Interviewer: The target is a dinitrogenase iron-molybdenum cofactor biosynthesis domain-containing protein from an Acidobacteriota bacterium: MRVAIPLWEGRVSPVFDEASRILLVDVEQGRERHRREEALVAHNPFERAELFPRLGVEVLVCGMISQTQRAALSSAGIRIIPHICGSMDEVIGAVLDGRIESGALLMPGCGGDRVRRRRCRSAREKTRGVE

The starting nanobody, numbered sequentially rather than by an antibody scheme, is: QVQLQESGGGLVQAGGSLRLSCAVSGSSVSDLYMGWYRQAPGKQREFVASIFPGGSIYYRDSVKGRFTISRDNAKNTVYLQMNSLKPEDTAVYYCNAILIPRSLGGRLYRYWGQGTQVTVSS

This is the structural model for those sequences.
Amino acid sequence: MRVAIPLWEGRVSPVFDEASRILLVDVEQGRERHRREEALVAHNPFERAELFPRLGVEVLVCGMISQTQRAALSSAGIRIIPHICGSMDEVIGAVLDGRIESGALLMPGCGGDRVRRRRCRSAREKTRGVE
Amino acid sequence: QVQLQESGGGLVQAGGSLRLSCAVSGSSVSDLYMGWYRQAPGKQREFVASIFPGGSIYYRDSVKGRFTISRDNAKNTVYLQMNSLKPEDTAVYYCNAILIPRSLGGRLYRYWGQGTQVTVSS
Repeated sequence: MRVAIPLWEGRVSPVFDEASRILLVDVEQGRERHRREEALVAHNPFERAELFPRLGVEVLVCGMISQTQRAALSSAGIRIIPHICGSMDEVIGAVLDGRIESGALLMPGCGGDRVRRRRCRSAREKTRGVE
Repeated sequence: QVQLQESGGGLVQAGGSLRLSCAVSGSSVSDLYMGWYRQAPGKQREFVASIFPGGSIYYRDSVKGRFTISRDNAKNTVYLQMNSLKPEDTAVYYCNAILIPRSLGGRLYRYWGQGTQVTVSS
């Protein structure tokens, strides 16, 4: 299984629509087998989405994402796990442990208060008008 | 539930025009993220154009300026006007709809038509 995680300064990018880099993580039997960075250079949300099946991506784990980009990725057959914040290590760990959808890494206001809000608050403020 | 039926494909000479139609039933076209995709033999299906509930329109760069997507809410139909057609535009064209329910639950519903053949001769 190949998972994509938008990358910004060692963390999940707060807004997928503006992300220019993604981390591709190959996961087998709860273990990371390989990771590499890939540029996300297309400007059109539908052409951005087409890159994902070509890269063999099955799942996108991201922060905020517009309904436009969600629609484009859904048309490309990509499963989306949105509203995640954290360092790459935290997020990859949660993916490997099958806990990525537990609510532990949700952005503030999207679930329980399990993540330190200070680091995720700036991401929410930057994502005004994006879901 | 949502059903899509494409029409208007055919054979046309390079430089010619065609208009594709996608009739929608089971939902209002104005509530759907509508789009056109195409697939040539031996190639992956690719995005062509889209029109969204808020009226935003997107085109693949290679068709921008030649193709126009439009929506007629009264007829519940989406159109793709294709002008200045090139042999490279030869493909099966598919209508696509995405429904994102306003109620939370988060699921996207994806619908495809059966496709209509467009062939552009040189």

Designer: All the structures and outcomes here are computed, not measured.

Interviewer: Might you tell me if Y58P with L108Y makes this a weaker binder?

Designer: Yes, it is predicted to be weaker. The binder's Tyr58, in CDR2, rests against target Pro45, Phe46 and Thr68, while Leu108, in CDR3, meets target Arg70 and Ser74. Proline removes an aromatic surface and constrains the backbone, and tyrosine adds bulk at 108. The mutant has no reliable placement on the target, and either change could be responsible.

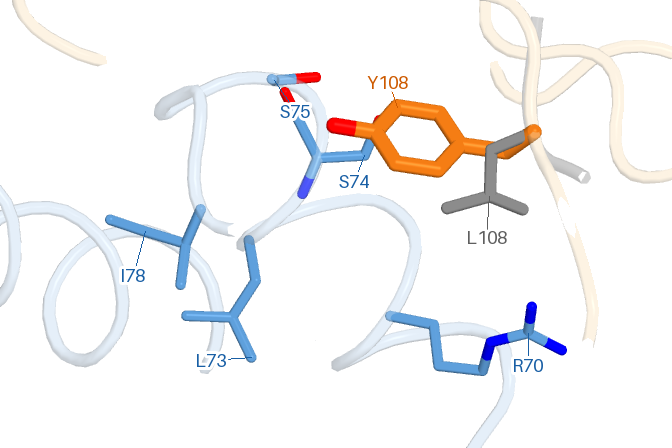
L108Y overlaid on the starting pose, with the old side chain gray, the new one orange, and target residues, including Arg70 and Ser74, blue. Throughout, dashed lines are the polar contacts of just the one model drawn; the text counts only contacts that most of the models share.

Interviewer: How would you characterise the impact of I98R on the bound state?

Designer: The modelled bound state is destabilised. Ile98 in CDR3 sits against the target's small, nonpolar Ala71. Arginine is long and charged, so it probably fits that spot poorly, though the mutant's pose is too uncertain to show how.

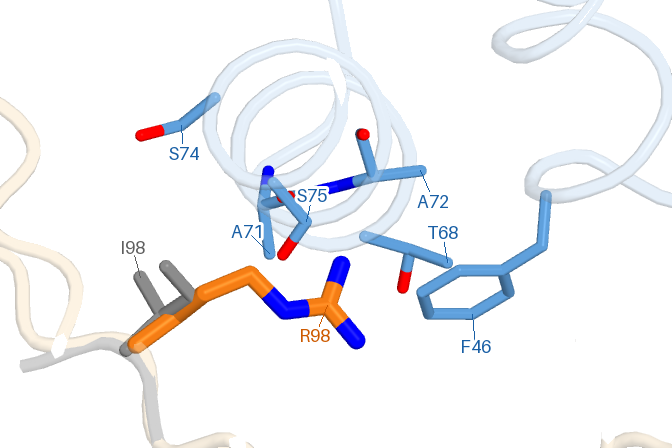
I98R overlaid on the starting pose, near target Thr68, Ala71 and Ser75.

Interviewer: Briefly: S50R and binding?

Designer: The change is predicted to impair it. The binder's small Ser50, in CDR2, touches target Phe46. With arginine, no dependable complex emerges, perhaps because there is little room beside that ring.

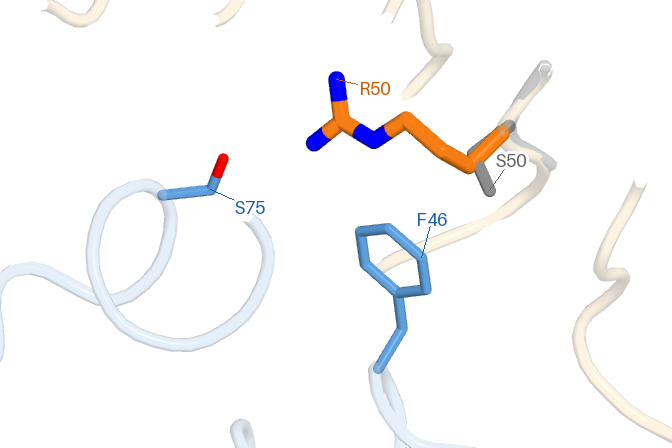
S50R overlaid on the starting pose, with target Phe46 and Ser75.

Interviewer: Up, down, or flat: binding after S50H and L108R?

Designer: Down, in the prediction. Histidine puts a ring where serine meets target Phe46, and arginine replaces a leucine lying against the target's positive Arg70. Crowding and charge repulsion are both plausible, but the pose is uncertain and I can't separate the two changes.

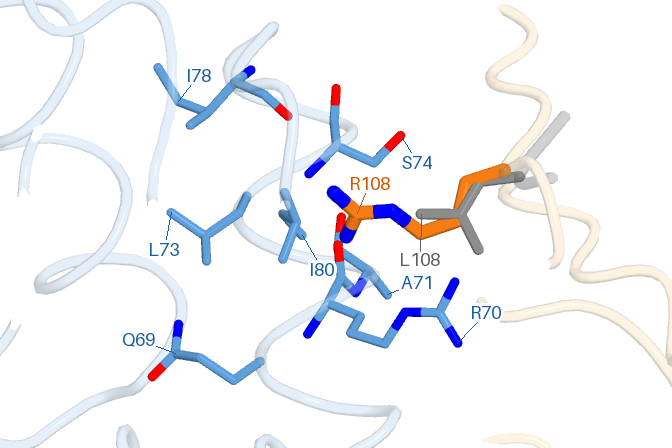
L108R overlaid on the starting pose, near target Arg70, Leu73 and Ser74.

Interviewer: Tell me whether Y33E with Y58I affects how the binder binds.

Designer: It seems to: predicted binding weakens. Tyr33 in CDR1 hydrogen-bonds to target Gln67 and lies against both it and Ala71, while the binder's Tyr58 covers the patch around target Pro45. The mutant loses both rings and has no clear docking position. Smaller side chains may cover these surfaces less well, but neither change can be singled out.

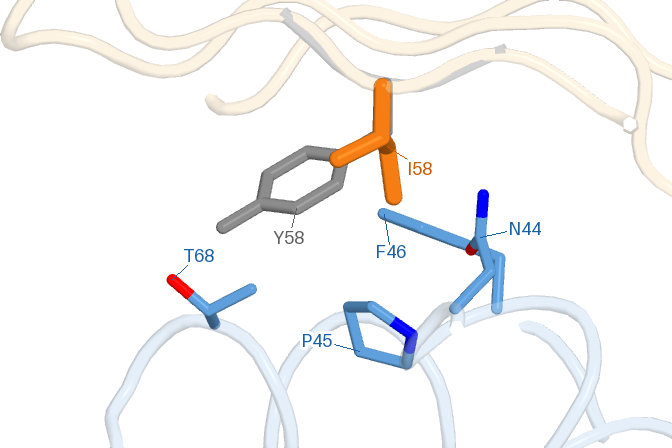
Y58I overlaid on the starting pose, beside target Pro45, Phe46 and Thr68.

Interviewer: I was wondering whether N96Y makes this a weaker binder.

Designer: Yes, a weaker binder is expected. Asn96 in CDR3 makes a hydrogen bond to target Ser75. Tyrosine is much larger and holds its polar group farther out, so it probably cannot reproduce that bond. Its own contacts remain unresolved.

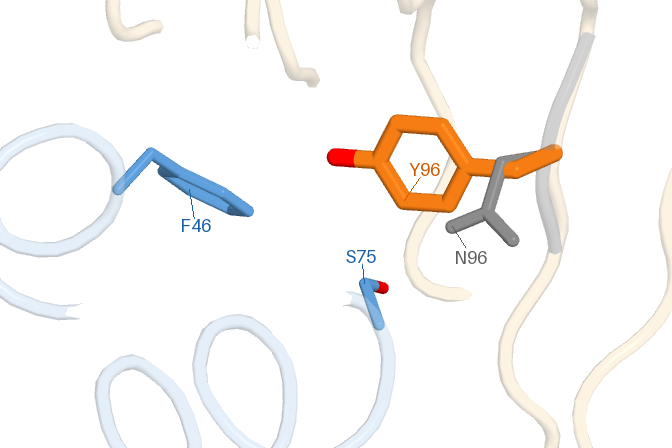
N96Y overlaid on the starting pose, with target Phe46 and Ser75.

Interviewer: What is the impact of S50L on the bound state?

Designer: It is predicted to be destabilised. Leucine's greasy side chain would normally suit a neighbour like target Phe46, yet the mutant has no trustworthy pose. Taken with arginine and histidine, this suggests that size is the difficulty in replacing the binder's Ser50.

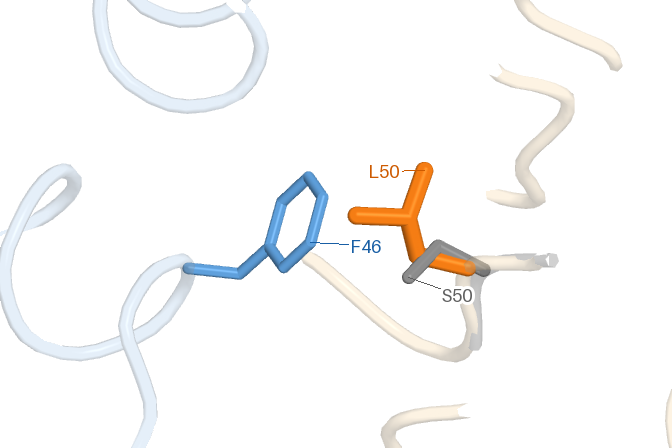
S50L overlaid on the starting pose, beside target Phe46.

Interviewer: Briefly: R107D plus R110D, and binding?

Designer: The pair impairs computed binding. In CDR3, Arg107 has no consistent partner, while Arg110 hydrogen-bonds to the backbone of target Ser74. Aspartate's side chain cannot donate such a bond, and the two changes also make the loop much more negative. Without a credible pose, I can't say which matters.

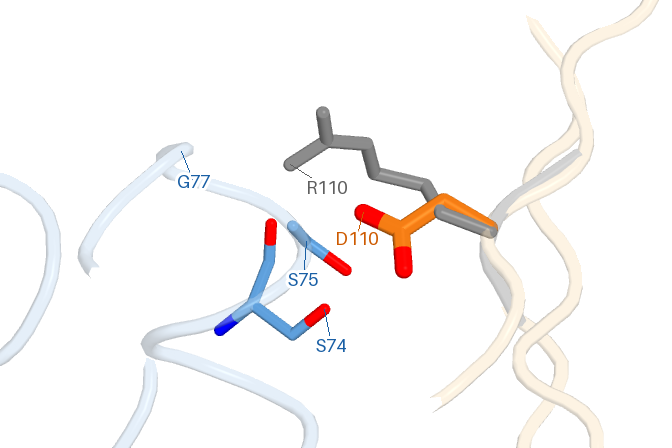
R110D overlaid on the starting pose, near target Ser74, Ser75 and Gly77.

Interviewer: Up, down, or flat after F52L and I98D?

Designer: Predicted binding goes down. Phe52 in CDR2 lies against target Phe46 and Thr68, and the binder's Ile98 against target Ala71. Losing the ring or burying a charge could each disturb this largely nonpolar patch, but the mutant cannot be placed with any certainty.

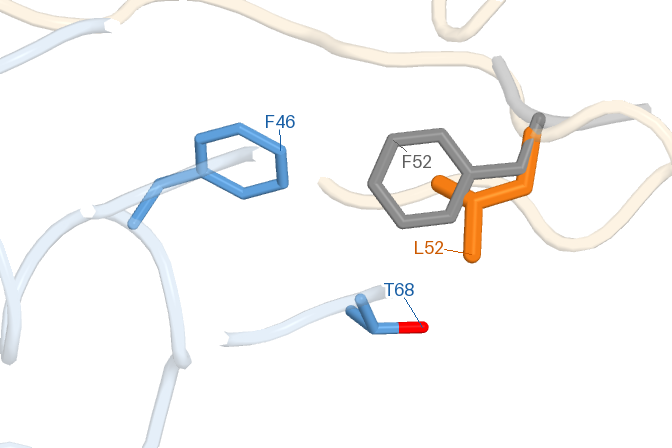
F52L overlaid on the starting pose, beside target Phe46 and Thr68.

Interviewer: Tell me whether S50A affects binding.

Designer: It seems to: modelled binding improves, and this mutant replaces the starting design as the current lead. Ala50 touches target Phe46 just as serine does. It stays small while shedding a hydroxyl, which probably avoids the cost of burying a polar group against the ring.

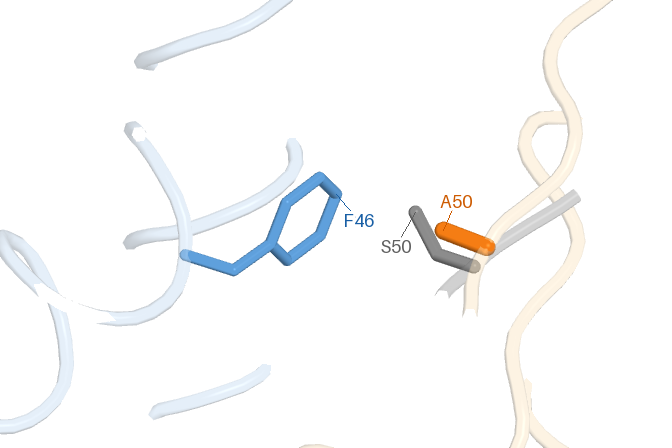
S50A beside target Phe46.

Interviewer: Might Y58F make the current lead a weaker binder?

Designer: Yes, far weaker by prediction. Phenylalanine keeps the ring that Tyr58 lays against target Pro45, Phe46 and Thr68, yet the complex is no longer well defined. The hydroxyl appears to matter, but it has no identified hydrogen bond to the target, so the contacts don't explain why.

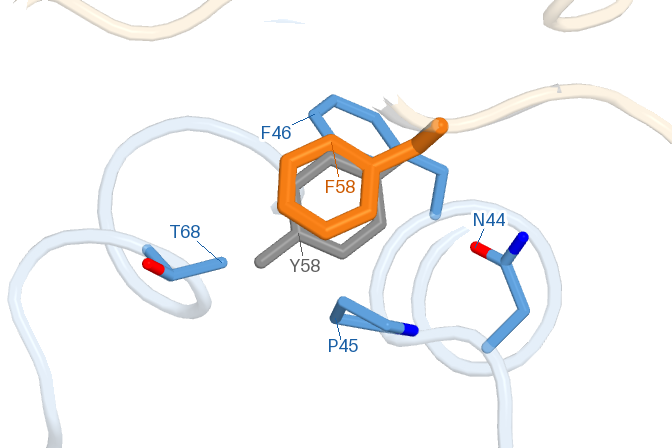
Y58F overlaid on the lead's pose, with target Asn44, Pro45, Phe46 and Thr68.

Interviewer: How would you characterise the bound state after I98L?

Designer: Greatly destabilised, as modelled. In the current lead, Ile98 contacts target Ala71 and Ser74, whereas leucine yields no reliable arrangement. The two side chains are equal in size and differ in where they branch, so I infer that this position depends on shape as well as hydrophobicity.

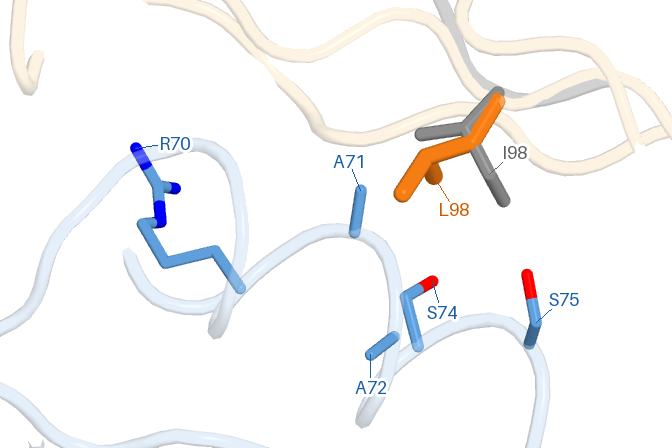
I98L overlaid on the lead's pose, near target Ala71 and Ser74.

Interviewer: Briefly: R110N and binding?

Designer: It is predicted to improve it, so R110N joins S50A in the current lead. Arg110 leans on target Ser74 and hydrogen-bonds to its backbone, and Asn110 keeps the bond without the packing. A shorter, neutral donor may give up less flexibility to make that bond, though the contacts alone don't establish this.

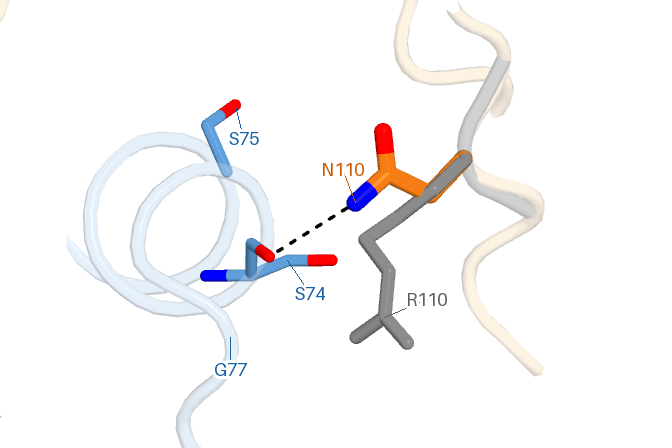
R110N with target Ser74, Ser75 and Gly77.

Interviewer: Up, down, or flat: binding after N96D?

Designer: Sharply down, in the prediction. Aspartate has nearly the shape of the binder's Asn96, but it is charged and lacks the amide that can donate a hydrogen bond to target Ser75. The mutant's placement is unclear. Alongside N96Y, it suggests a need for a compact, neutral, polar side chain.

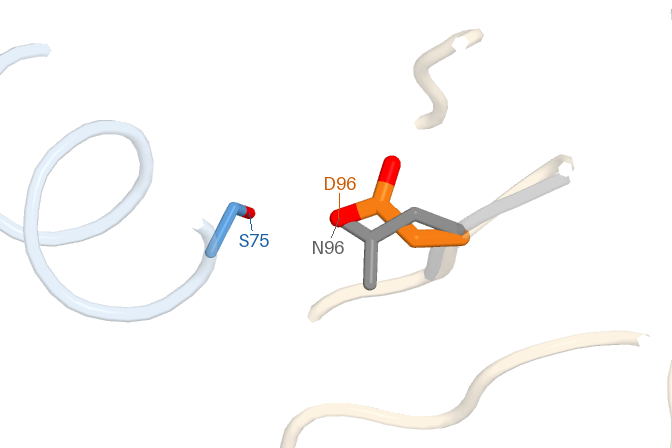
N96D overlaid on the lead's pose, beside target Ser75.

Interviewer: Tell me whether I100F with L104F affects binding.

Designer: It seems to: predicted binding improves, and both changes enter the current lead. In CDR3, Phe100 keeps isoleucine's contact with target Gln67. Leu104 has no lasting contact, whereas Phe104 reaches target Met64, His83, Cys110 and Glu131.

Elsewhere, the binder's Tyr33 trades packing against target Gln67 for Phe46, its Gln44 meets target Pro53, and its Asn110 gains a hydrogen bond to target Ser74. The new patch under Phe104's broad ring is an appealing explanation, but neither change is tested alone.

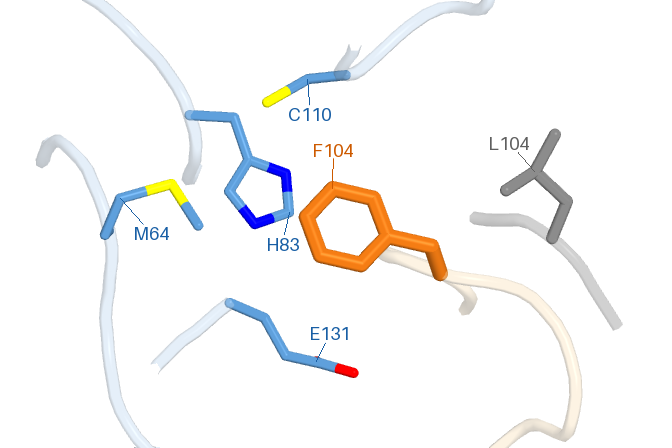
L104F, with the earlier binder overlaid on the new pose, among target Met64, His83, Cys110 and Glu131.

Interviewer: I was wondering if G106D makes it a weaker binder.

Designer: Not weaker, just about equivalent in the prediction, so the current lead keeps glycine. Either residue hydrogen-bonds to target Arg70 through its backbone, which may be why the side chain matters little. The binder's Phe104 also shifts, losing target Cys110 while gaining contact with Ile65 and a backbone hydrogen bond to Arg70.

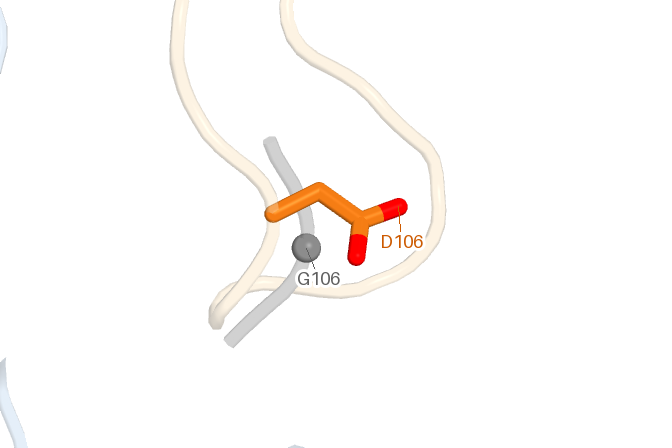
G106D, with no target residue close enough to be drawn.

Interviewer: What impact do F100L and L108A have on the bound state?

Designer: The computed bound state is destabilised, and neither is kept. Leu100 still meets target Gln67 and adds Arg70, but Ala108 loses leucine's contact with Arg70 and only grazes Ser74. Although the binder's Ile98 picks up target Ser74 and Ser75, the contacts recently gained by its Tyr33, Gln44 and Asn110 disappear. Smaller side chains may seat CDR3 less well, with either change potentially responsible.

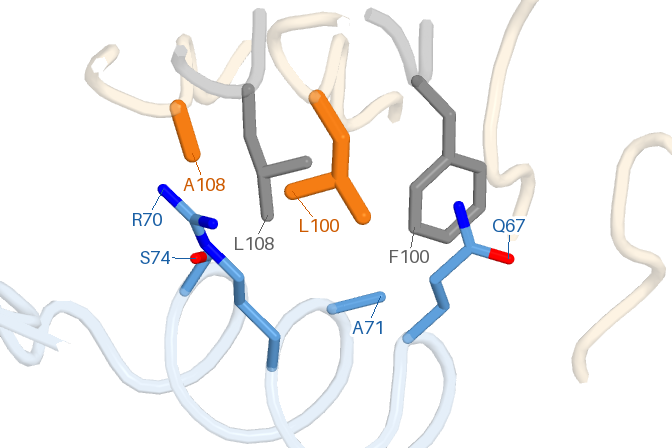
F100L and L108A with target Gln67, Arg70, Ala71 and Ser74.

Interviewer: Briefly: G105V and binding?

Designer: Essentially no predicted effect, so the current lead stands. Gly105 in CDR3 only brushes target Arg70, His83 and Glu131, and valine finds no consistent partner, suggesting that this position contributes little directly. The binder's Phe100 gains contact with target Ala71, and its Leu108 with Ser74, without a clear benefit.

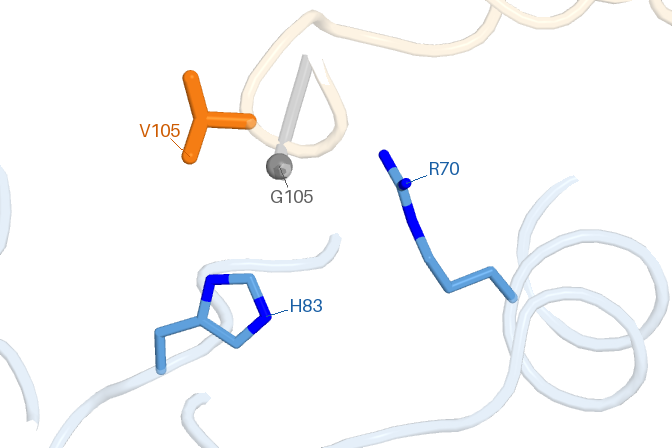
G105V near target Arg70 and His83.

Interviewer: Which design is best overall?

Designer: The one carrying S50A, I100F, L104F and R110N. It is predicted to bind far better than the start, with a confidently modelled interface: QVQLQESGGGLVQAGGSLRLSCAVSGSSVSDLYMGWYRQAPGKQREFVAAIFPGGSIYYRDSVKGRFTISRDNAKNTVYLQMNSLKPEDTAVYYCNAILFPRSFGGRLYNYWGQGTQVTVSS

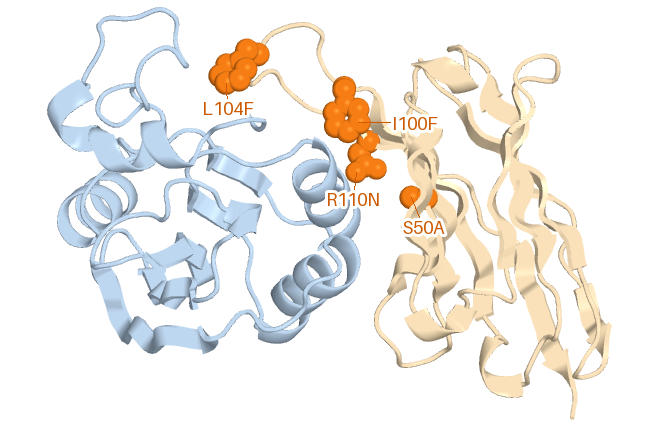
The final complex, with the target pale blue, the binder pale orange, and side chains that differ from the start as orange spheres.

Interviewer: What does this target want from a binder?

Designer: The predictions favor a closely fitted, mostly nonpolar cover over target Pro45, Phe46, Thr68 and Ala71. The binder supplies it with aromatic Tyr33, Phe47, Phe52 and Tyr58, a tiny Ala50, and the particular branching of Ile98. At target Ser74 and Ser75, they favor neutral hydrogen-bonding partners, Asn96 and Asn110.

They also favor Phe100 and Phe104 as a pair, reaching target Gln67 and the patch around Met64 and His83. The binder retains Leu108 and the Gly106 backbone against target Arg70, along with a salt bridge from framework Arg60 to target Glu50 that no mutant tests.

They argue against bulk at binder position 50, against charge at 96 or 98, and against assuming that a conservative change is safe: Y58F, I98L and N96D all carry large predicted costs, while the bolder-looking G105V and G106D make little difference.